The target is a ribosomal L7Ae/L30e/S12e/Gadd45 family protein from Candidatus Limadaptatus.

Target sequence: MSENEKKEMIKLLKVSPKVVGSKQVSRGISEGTIGCVIVAEDAERGLKKRLVTAATEAGLRVLTAPNMEWLGRNAGIEVGAAAVGIERAGGQDTDCTCKG

Starting nanobody, numbered sequentially along the chain: QVQLVESGGGSVQAGGSLRLSCAASGYTSSINLMAWFRQAPGKGDERVAVIRIKYEVTNYADSVKGRFTISQDNAKNTVYLQMNSLKPEDTALYYCASQGLFSPPNGEYNWGQGTQVTVSS

In silico complex, binder last:
């Protein structure tokens, strides 16, 4: 993962409302409140597959963080995190601009 | 820039099978997701199959589940759509599409030219 990609992910984690933890991310996907899912590379494989599958069914962006410790730290918690969900702005545009 | 070229479309009787191919070229290292869309006459685009390259996670529209399979050959930068048990309602122009790592779900795709699939009863 490039340094620019790390910087973009840190920006998302620091400035966006978010949920932390696989259960909260799963709930957010099913409720339509999540616009982007971040999973840690070293998270348990079955967990990653389940979350990425749910995110893909919902048409969400999926990013991969270097590891659980990095993801937890940048999400503002003292422990590792397997997954983080970036919340959408309710009822508004996409969380990204489409320009040619 | 990524270029996508579809092949494998054609005419087939209901119950038949076709296999579509989508070859990617150019800046293919940027591709994170590949998809097949279709547009039937008088309808909007429908995303029928998706594959996330890194995780090999697939997803299908309800209308094609159990009949269509998306797969990849990373050595050839190619994805396939195996279409079995074809129905007349599968008649459409099928498009290959790709997205990069930070593309939003409803954001910019790189599109192929499309390949026609016609299923007669």
């Amino acid at each position: 993962m490039s340094e620019n990609e790390k910087k973009e992910m840190i920006k998302l984690l620091k400035v966006s409302p978010k949920v932390v933890g696989s259960k909260q991310v799963s709930r957010g996907i099913s409720e339509g409140t999540i616009g982007c899912v971040i999973v840690a590379e070293d998270a348990e494989r079955g967990l990653k597959k389940r979350l990425v599958t749910a995110a893909t069914e919902a048409g969400l962006r999926v990013l991969t963080a270097p590891n659980m410790e990095w993801l937890g730290r940048n999400a503002g918690i003292e422990v590792g995190a397997a997954a983080v969900g970036i919340e959408r702005a309710g009822g508004q545009d996409t969380d990204c601009t489409c320009k040619g | 820039q990524v270029q996508l070229v579809e092949s494998g479309g054609g005419s087939v009787q209901a119950g038949g099978s076709l296999r579509l191919s989508c070859a990617a070229s150019g800046y293919t290292s940027s591709i994170n997701l590949m998809a097949w869309f279709r547009q039937a006459p008088g309808k909007g685009d429908e995303r029928v199959a998706v594959i996330r390259i890194k995780y090999e996670v697939t997803n299908y529209a309800d209308s094609v589940k159990g009949r269509f399979t998306i797969s990849q050959d990373n050595a050839k930068n190619t994805v396939y759509l195996q279409m079995n048990s074809l129905k007349p309602e599968d008649t459409a122009l099928y498009y290959c599409a790709s997205q990069g790592l930070f593309s939003p779900p409803n954001g910019e795709y790189n599109w192929g030219q499309g390949t026609q699939v016609t299923v007669s009863s």

Nothing here is measured in an experiment; all structures and effects on binding are computational predictions.

## Step 1: Asn32

What happens with aspartate in place of the binder's Asn32, in CDR1? The starting design has no reliable pose, so the asparagine's contacts are unknown.

Predicted affinity is higher, and this design becomes the reference, the best so far, on which further changes build. Asp32 only grazes the target's Val62, too little to explain the gain.

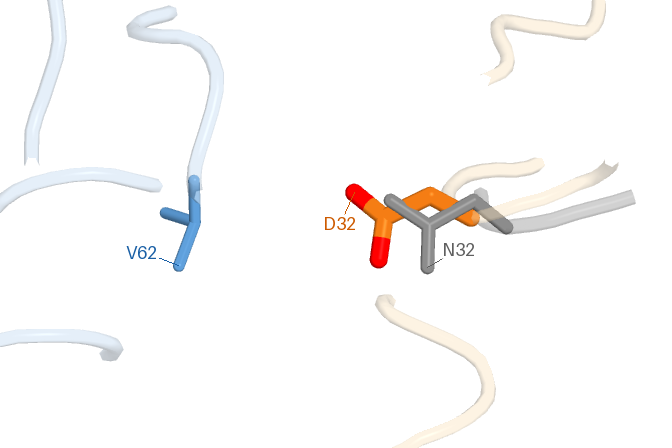
Aspartate in place of Asn32 near Val62, with the old side chain gray, the new one orange and target residues blue. In every panel, a dashed line is a polar contact in that particular model; the text counts only contacts that most of the models share.

## Step 2: Val50

The binder's Val50, in CDR2, brushes the target's Thr56. What does serine do in its place?

It lowers predicted affinity, and valine stays. The model no longer places the binder with confidence. Perhaps the nonpolar valine supports the binding surface in a way that a small, polar serine cannot.

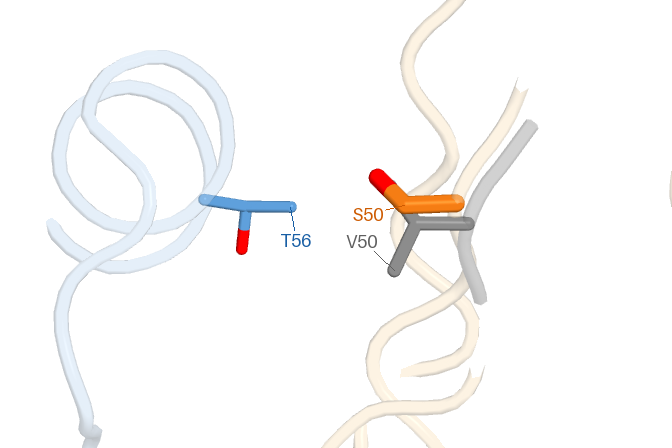
Serine in place of Val50, with the target's Thr56.

## Step 3: Leu101

In CDR3, Leu101 rests against the target's Glu5 and Leu63. How does phenylalanine fare there?

Predicted affinity rises, so Phe101 joins Asp32 in the reference. The ring keeps both contacts and adds the target's Met1. It may fit this partly hydrophobic patch better than leucine, though the extra contact need not be the cause.

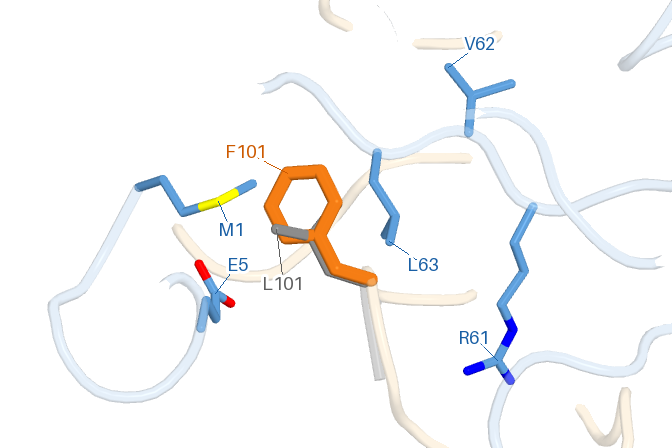
Phenylalanine in place of Leu101, near the target's Met1, Glu5 and Leu63.

## Step 4: Arg52

Arg52 in CDR2 hydrogen-bonds to the target's Thr56 and the backbone of Leu60, and lies against Val62. What about tyrosine here?

Predicted affinity is far lower, and the change is dropped. No dependable pose remains. A plausible reading is that a rigid, bulky ring cannot fit where the flexible arginine does.

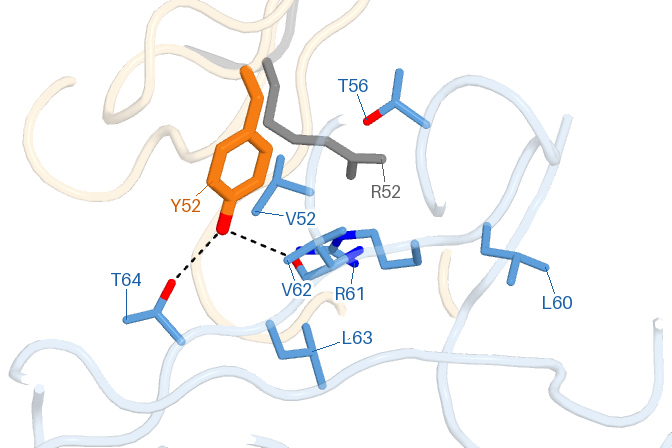
Tyrosine in place of Arg52, with the target's Thr56, Leu60 and Val62.

## Step 5: Val57

Suppose histidine replaces Val57, a CDR2 residue nestled against the target's Lys49, Val52, Thr53 and Thr56. What follows?

A large fall in predicted affinity follows, so valine is kept. The binder's placement becomes uncertain. The larger, more polar histidine probably suits this close packing poorly.

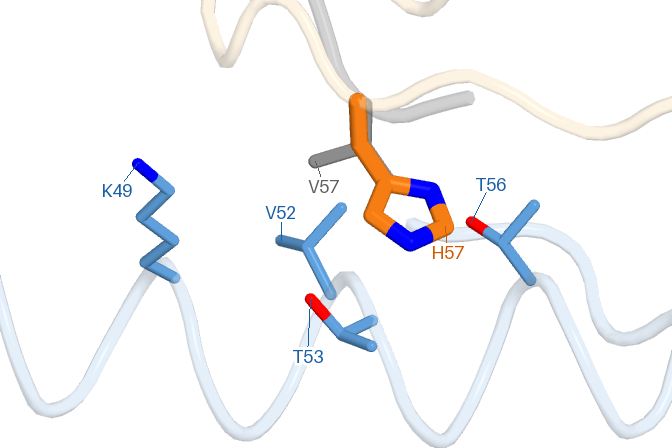
Histidine in place of Val57, with the target's Lys49, Val52, Thr53 and Thr56.

## Step 6: Tyr55

Tyr55, also in CDR2, packs against the target's Lys48 and Val52 and hydrogen-bonds to Thr64. How does isoleucine compare?

Predicted affinity is much lower, with no trustworthy pose, and tyrosine stays. Isoleucine offers neither the flat ring nor the hydroxyl, and either loss could matter.

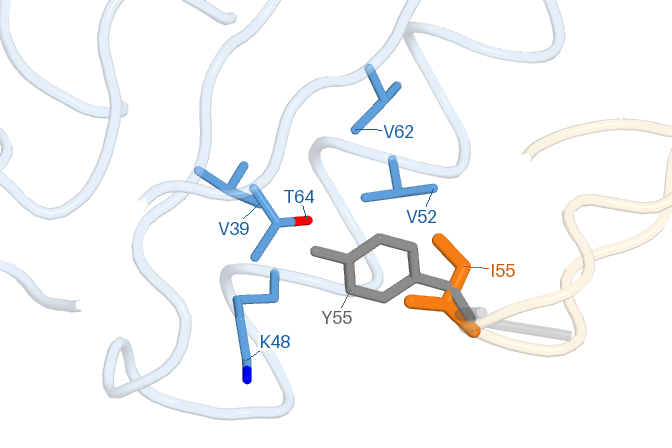
Isoleucine in place of Tyr55, laid onto the earlier design's pose, with the target's Lys48, Val52 and Thr64.

## Step 7: Asn106

What comes of glycine in place of Asn106, a CDR3 residue that just reaches the target's Asp95 and Thr97?

The reference holds, because predicted affinity is lower. Gly106 makes no lasting contact. The binder's Arg47 also loses its hydrogen bond to the backbone of the target's Thr56, and Phe101 leaves Met1 and Glu5. Glycine's flexibility may unsettle the loop.

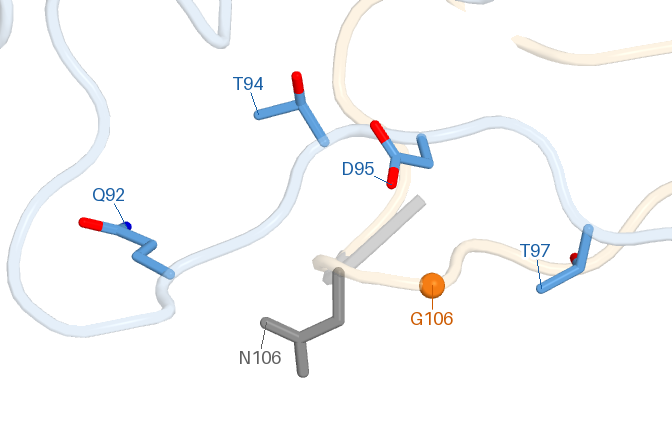
Glycine in place of Asn106, near the target's Asp95 and Thr97.

## Step 8: Phe102

Phe102 in CDR3 covers the target's Glu5, Glu8, Met9 and Leu63, and its backbone hydrogen-bonds to Arg61. What would isoleucine do?

Predicted affinity drops, and the change is set aside. Ile102 loses Met9 and the hydrogen bond, while neighboring Phe101 loses the target's Met1 and Leu63. The smaller side chain probably fills the patch less well.

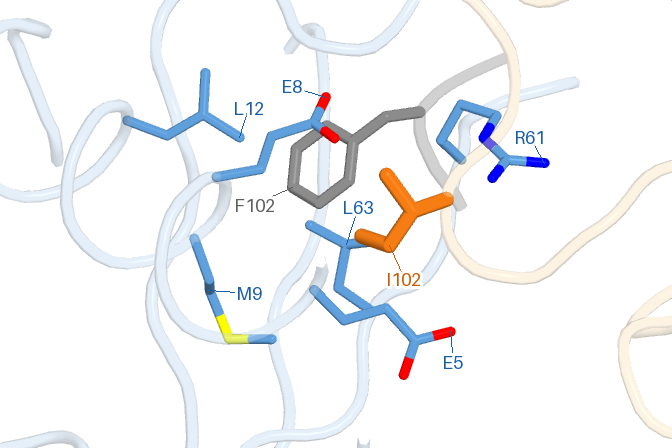
Isoleucine in place of Phe102, with the target's Glu5, Glu8, Met9, Arg61 and Leu63.

## Step 9: Lys54

Lys54 in CDR2 forms a salt bridge with the target's Glu41 and leans on Thr64. What if it becomes leucine?

Predicted affinity is lower, so lysine remains. Leu54 merely skims Thr64. The binder's Tyr55 gains the target's Val39, but Phe102 loses its backbone bond to Arg61. Giving up the charge pair is likely part of the cost.

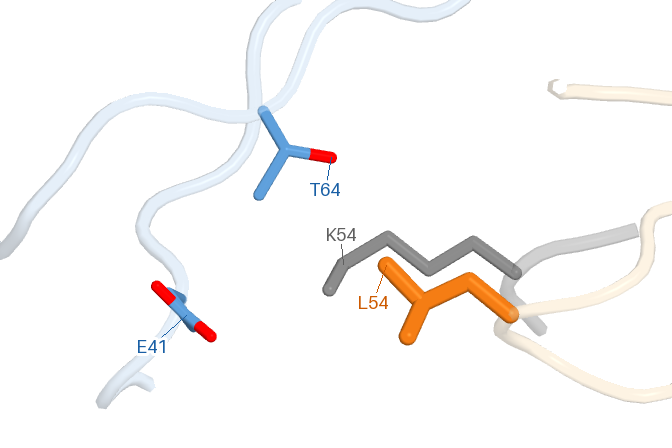
Leucine in place of Lys54, with the target's Glu41 and Thr64.

## Step 10: Gly100

What does serine do in place of Gly100, which sits in CDR3 in faint contact with the target's Arg61?

It gives lower predicted affinity and is not kept. The pose moves, and Ser100 has no consistent partner. The binder's Arg47 lets go of the target's Thr56, and Phe101 of Met1 and Glu5. The loop may need glycine's small size or backbone freedom here.

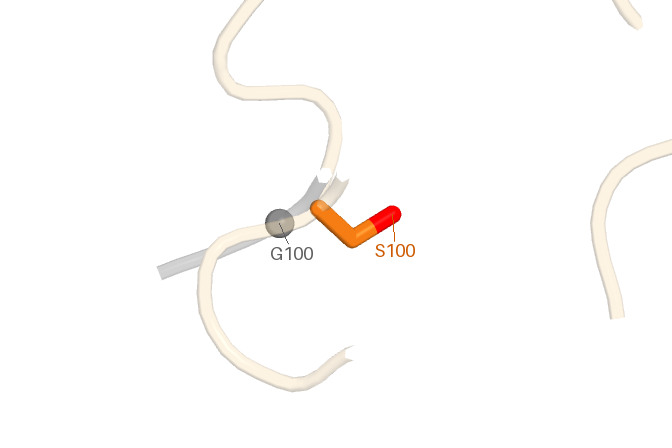
Serine in place of Gly100, with no target residue close enough to draw.

## Step 11: Phe102

How does glutamine fare in place of Phe102, with its contacts to the target's Glu5, Glu8, Met9, Arg61 and Leu63?

Predicted affinity falls steeply, and phenylalanine stays. Gln102 retains only a slight touch on Arg61. The binder's Phe101 loses the target's Met1, and Pro104 loses a backbone bond to Arg61. Since isoleucine costs less, hydrophobic character seems important here, as well as size.

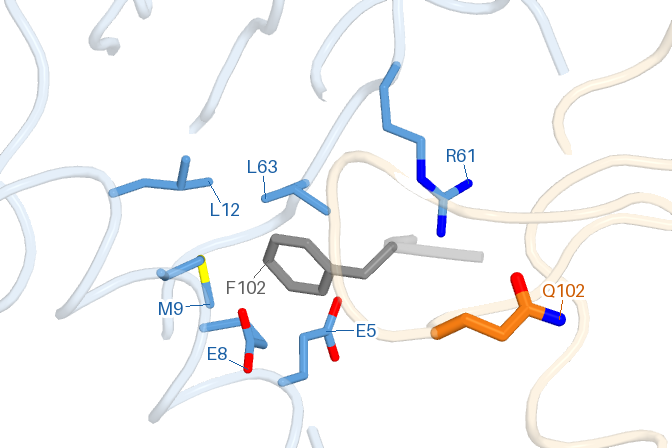
Glutamine in place of Phe102, with the target's Glu5, Glu8, Met9, Arg61 and Leu63.

## Step 12: Tyr55

Phenylalanine in place of Tyr55 removes just the hydroxyl from a residue touching the target's Lys48, Val52 and Thr64. What is the effect?

Predicted affinity is lower, though less so than with isoleucine, and tyrosine is retained. Phe55 packs against Val52 and Val62 without the Thr64 hydrogen bond. The binder's Lys54 also leaves Thr64, and Phe101 leaves Met1 and Glu5. Ring and hydroxyl both appear to contribute.

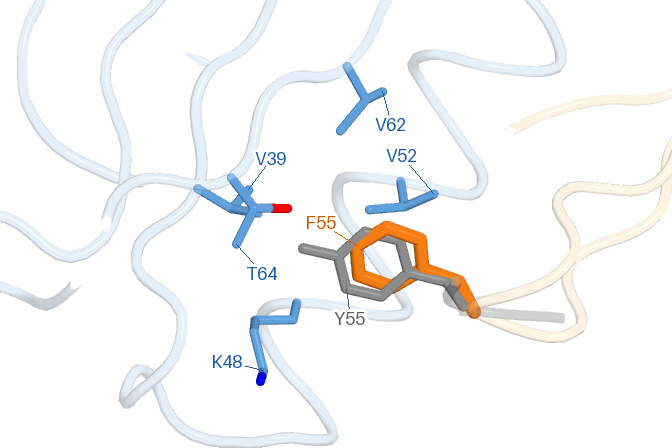
Phenylalanine in place of Tyr55, with the target's Lys48, Val52, Val62 and Thr64.

## Step 13: Val50

Val50 still brushes the target's Thr56. What does serine do in its place now that the reference carries Phe101?

This time predicted affinity is far lower, and valine stays again. Ser50 keeps the light touch, but the binder's Phe101 loses the target's Met1, and Phe102 its bond to Arg61. These distant effects suggest a structural role for valine.

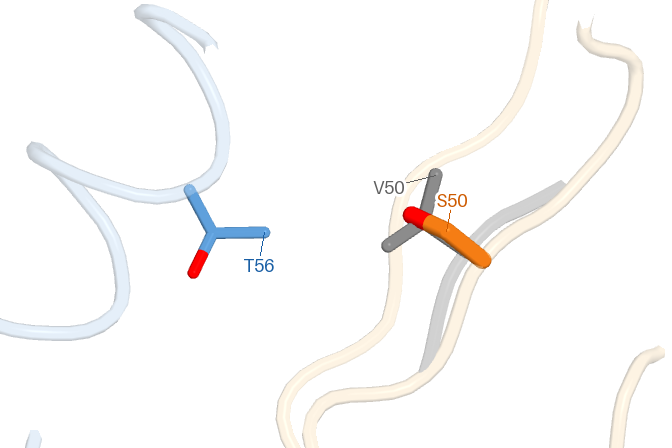
Serine in place of Val50, beside the target's Thr56.

## Step 14: Lys54

Arginine in place of Lys54 keeps the positive charge of a residue paired with the target's Glu41 and resting on Thr64. How does it compare?

Predicted affinity goes down, leaving the reference as it is. Both contacts survive and the binder's Tyr55 gains Val39, yet Phe101 loses the target's Met1, Glu5 and Leu63. Charge alone seems insufficient; the bulkier tip may disturb how the binder sits.

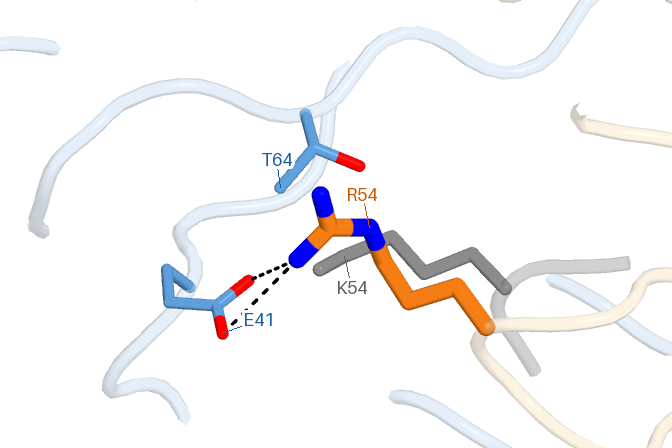
Arginine in place of Lys54, with the target's Glu41 and Thr64.

## Step 15: Arg52

What happens with serine in place of Arg52, which bonds to the target's Thr56 and Leu60 and packs against Val62?

Predicted affinity is far higher, and Ser52 enters the reference. It only grazes the target's Val52 and Thr56, but the pose shifts. The binder's Leu33 now meets Arg61, while its framework Arg47 trades the backbone of Thr56 for that of Glu57 and packs against Gly59. Phe102 gives up Met9 and its bond to Arg61.

Given the result with tyrosine, bulk here probably obstructs a better fit. A residue can make hydrogen bonds and still hold a design back.

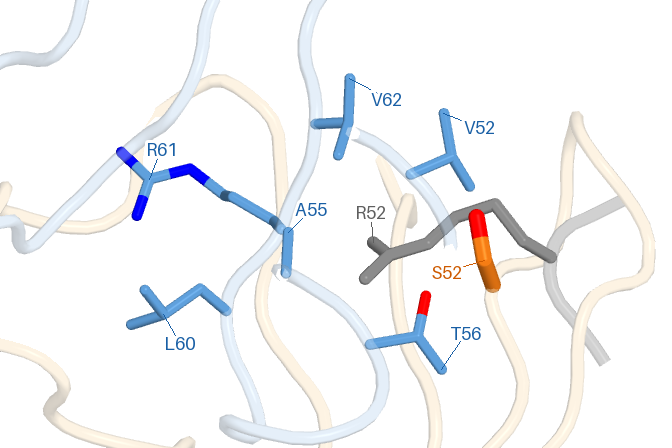
Serine in place of Arg52, with the target's Val52, Thr56, Leu60 and Val62.

## Step 16: Pro105

Pro105 in CDR3 sits against the target's Leu12 and Ile86. What does tyrosine bring in its place?

It brings lower predicted affinity, so proline stays. Tyr105 keeps Leu12 but exchanges Ile86 for Cys36 and Arg61. Proline's compact ring may fit better, or its rigidity may hold the loop in shape.

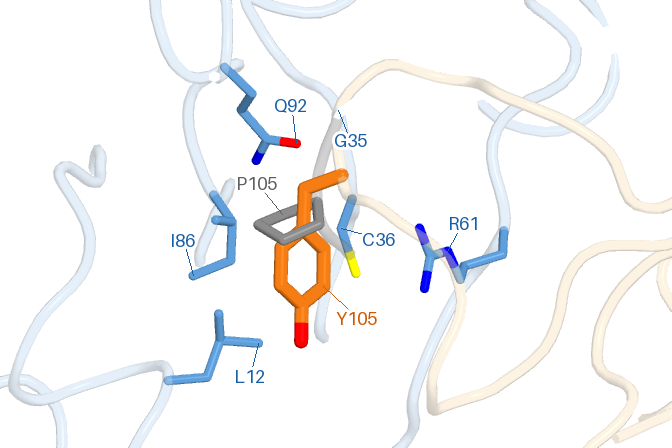
Tyrosine in place of Pro105, with the target's Leu12, Cys36, Arg61 and Ile86.

## Step 17: Asp32

The binder's Asp32 now lightly touches the target's Arg61, Val62 and Leu63. How does glutamine do here?

Predicted affinity is higher, and Gln32 is carried forward. It packs against Arg61 and Leu63. Its extra length probably turns glancing contact into a closer fit, with no negative charge required.

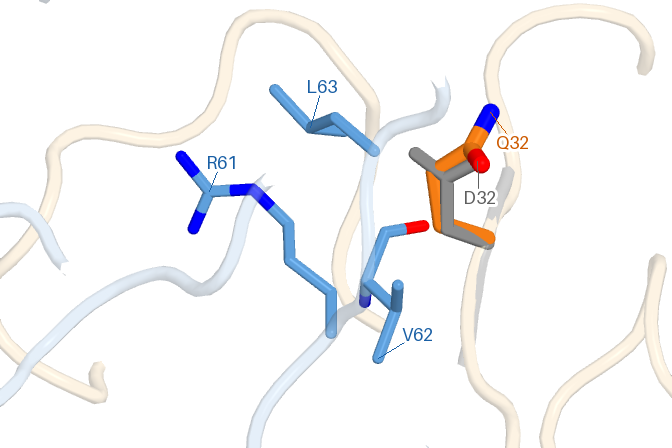
Glutamine in place of Asp32, with the target's Arg61, Val62 and Leu63.

## Step 18: Phe101

The binder's Phe101 now spans the target's Met1, Glu5, Glu8, Met9 and Leu63. What if isoleucine replaces it?

Predicted affinity is about the same, and the reference keeps phenylalanine. Ile101 holds Glu5, Glu8 and Leu63. The binder's Ser103 gains the target's Arg61, while Gln32 loses Arg61, Phe102 loses Asn4 and Pro105 loses Ile86. The contacts do not explain the tie, but a ring seems dispensable in this design.

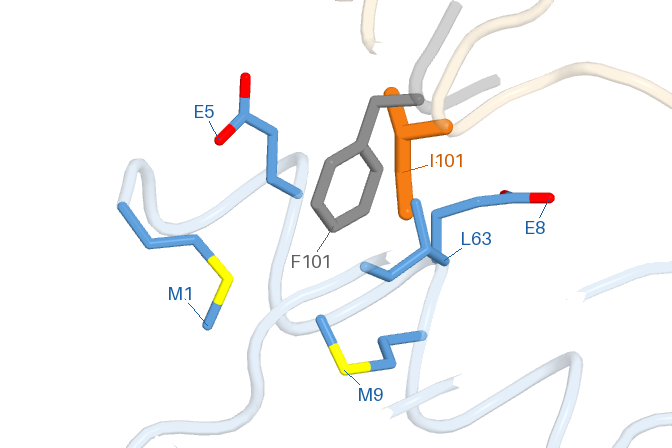
Isoleucine in place of Phe101, with the target's Met1, Glu5, Glu8, Met9 and Leu63.

## What the target wants

The best design carries Gln32, Ser52 and Phe101. Its predicted affinity is far higher than at the start, and its interface is modelled with confidence.

Final sequence: QVQLVESGGGSVQAGGSLRLSCAASGYTSSIQLMAWFRQAPGKGDERVAVISIKYEVTNYADSVKGRFTISQDNAKNTVYLQMNSLKPEDTALYYCASQGFFSPPNGEYNWGQGTQVTVSS

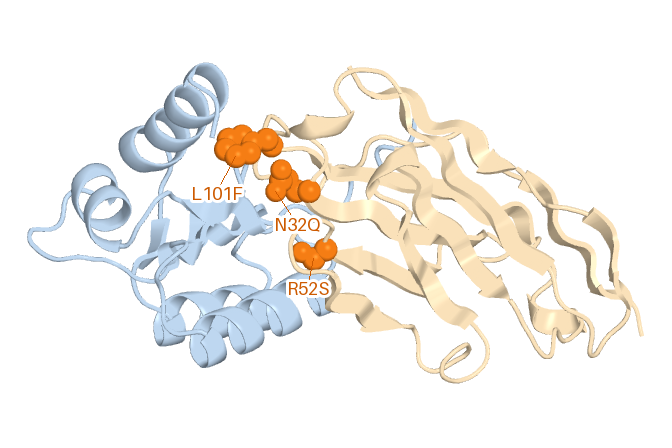
The final complex, with the target pale blue, the binder pale orange and side chains that differ from the start as orange spheres.

In CDR3, the predictions favor hydrophobic side chains against the target's first helix: phenylalanine or isoleucine at 101, which also reaches Leu63, phenylalanine at 102, and proline at 105 against Leu12 and Ile86. The target's Arg61 is a hub, hydrogen-bonding with the binder's Gln99 and the backbones of Gly100, Ser103 and Pro104, and packing against Gln32 and Leu33.

In CDR2, they favor a small serine at 52, lysine at 54 for the target's Glu41, tyrosine at 55 for Val52 and Thr64, and valines at 50 and 57 against Thr56. The framework's Arg47, Tyr95 and Trp111 also contact the target, though no step changes them.

The predictions argue against bulk at binder positions 52, 57 and 105, polar replacements at 50 and 102, and losing the ring or hydroxyl at 55. They also favor leaving Gly100 and Asn106 in place, since changing even these lightly touching residues costs contacts elsewhere.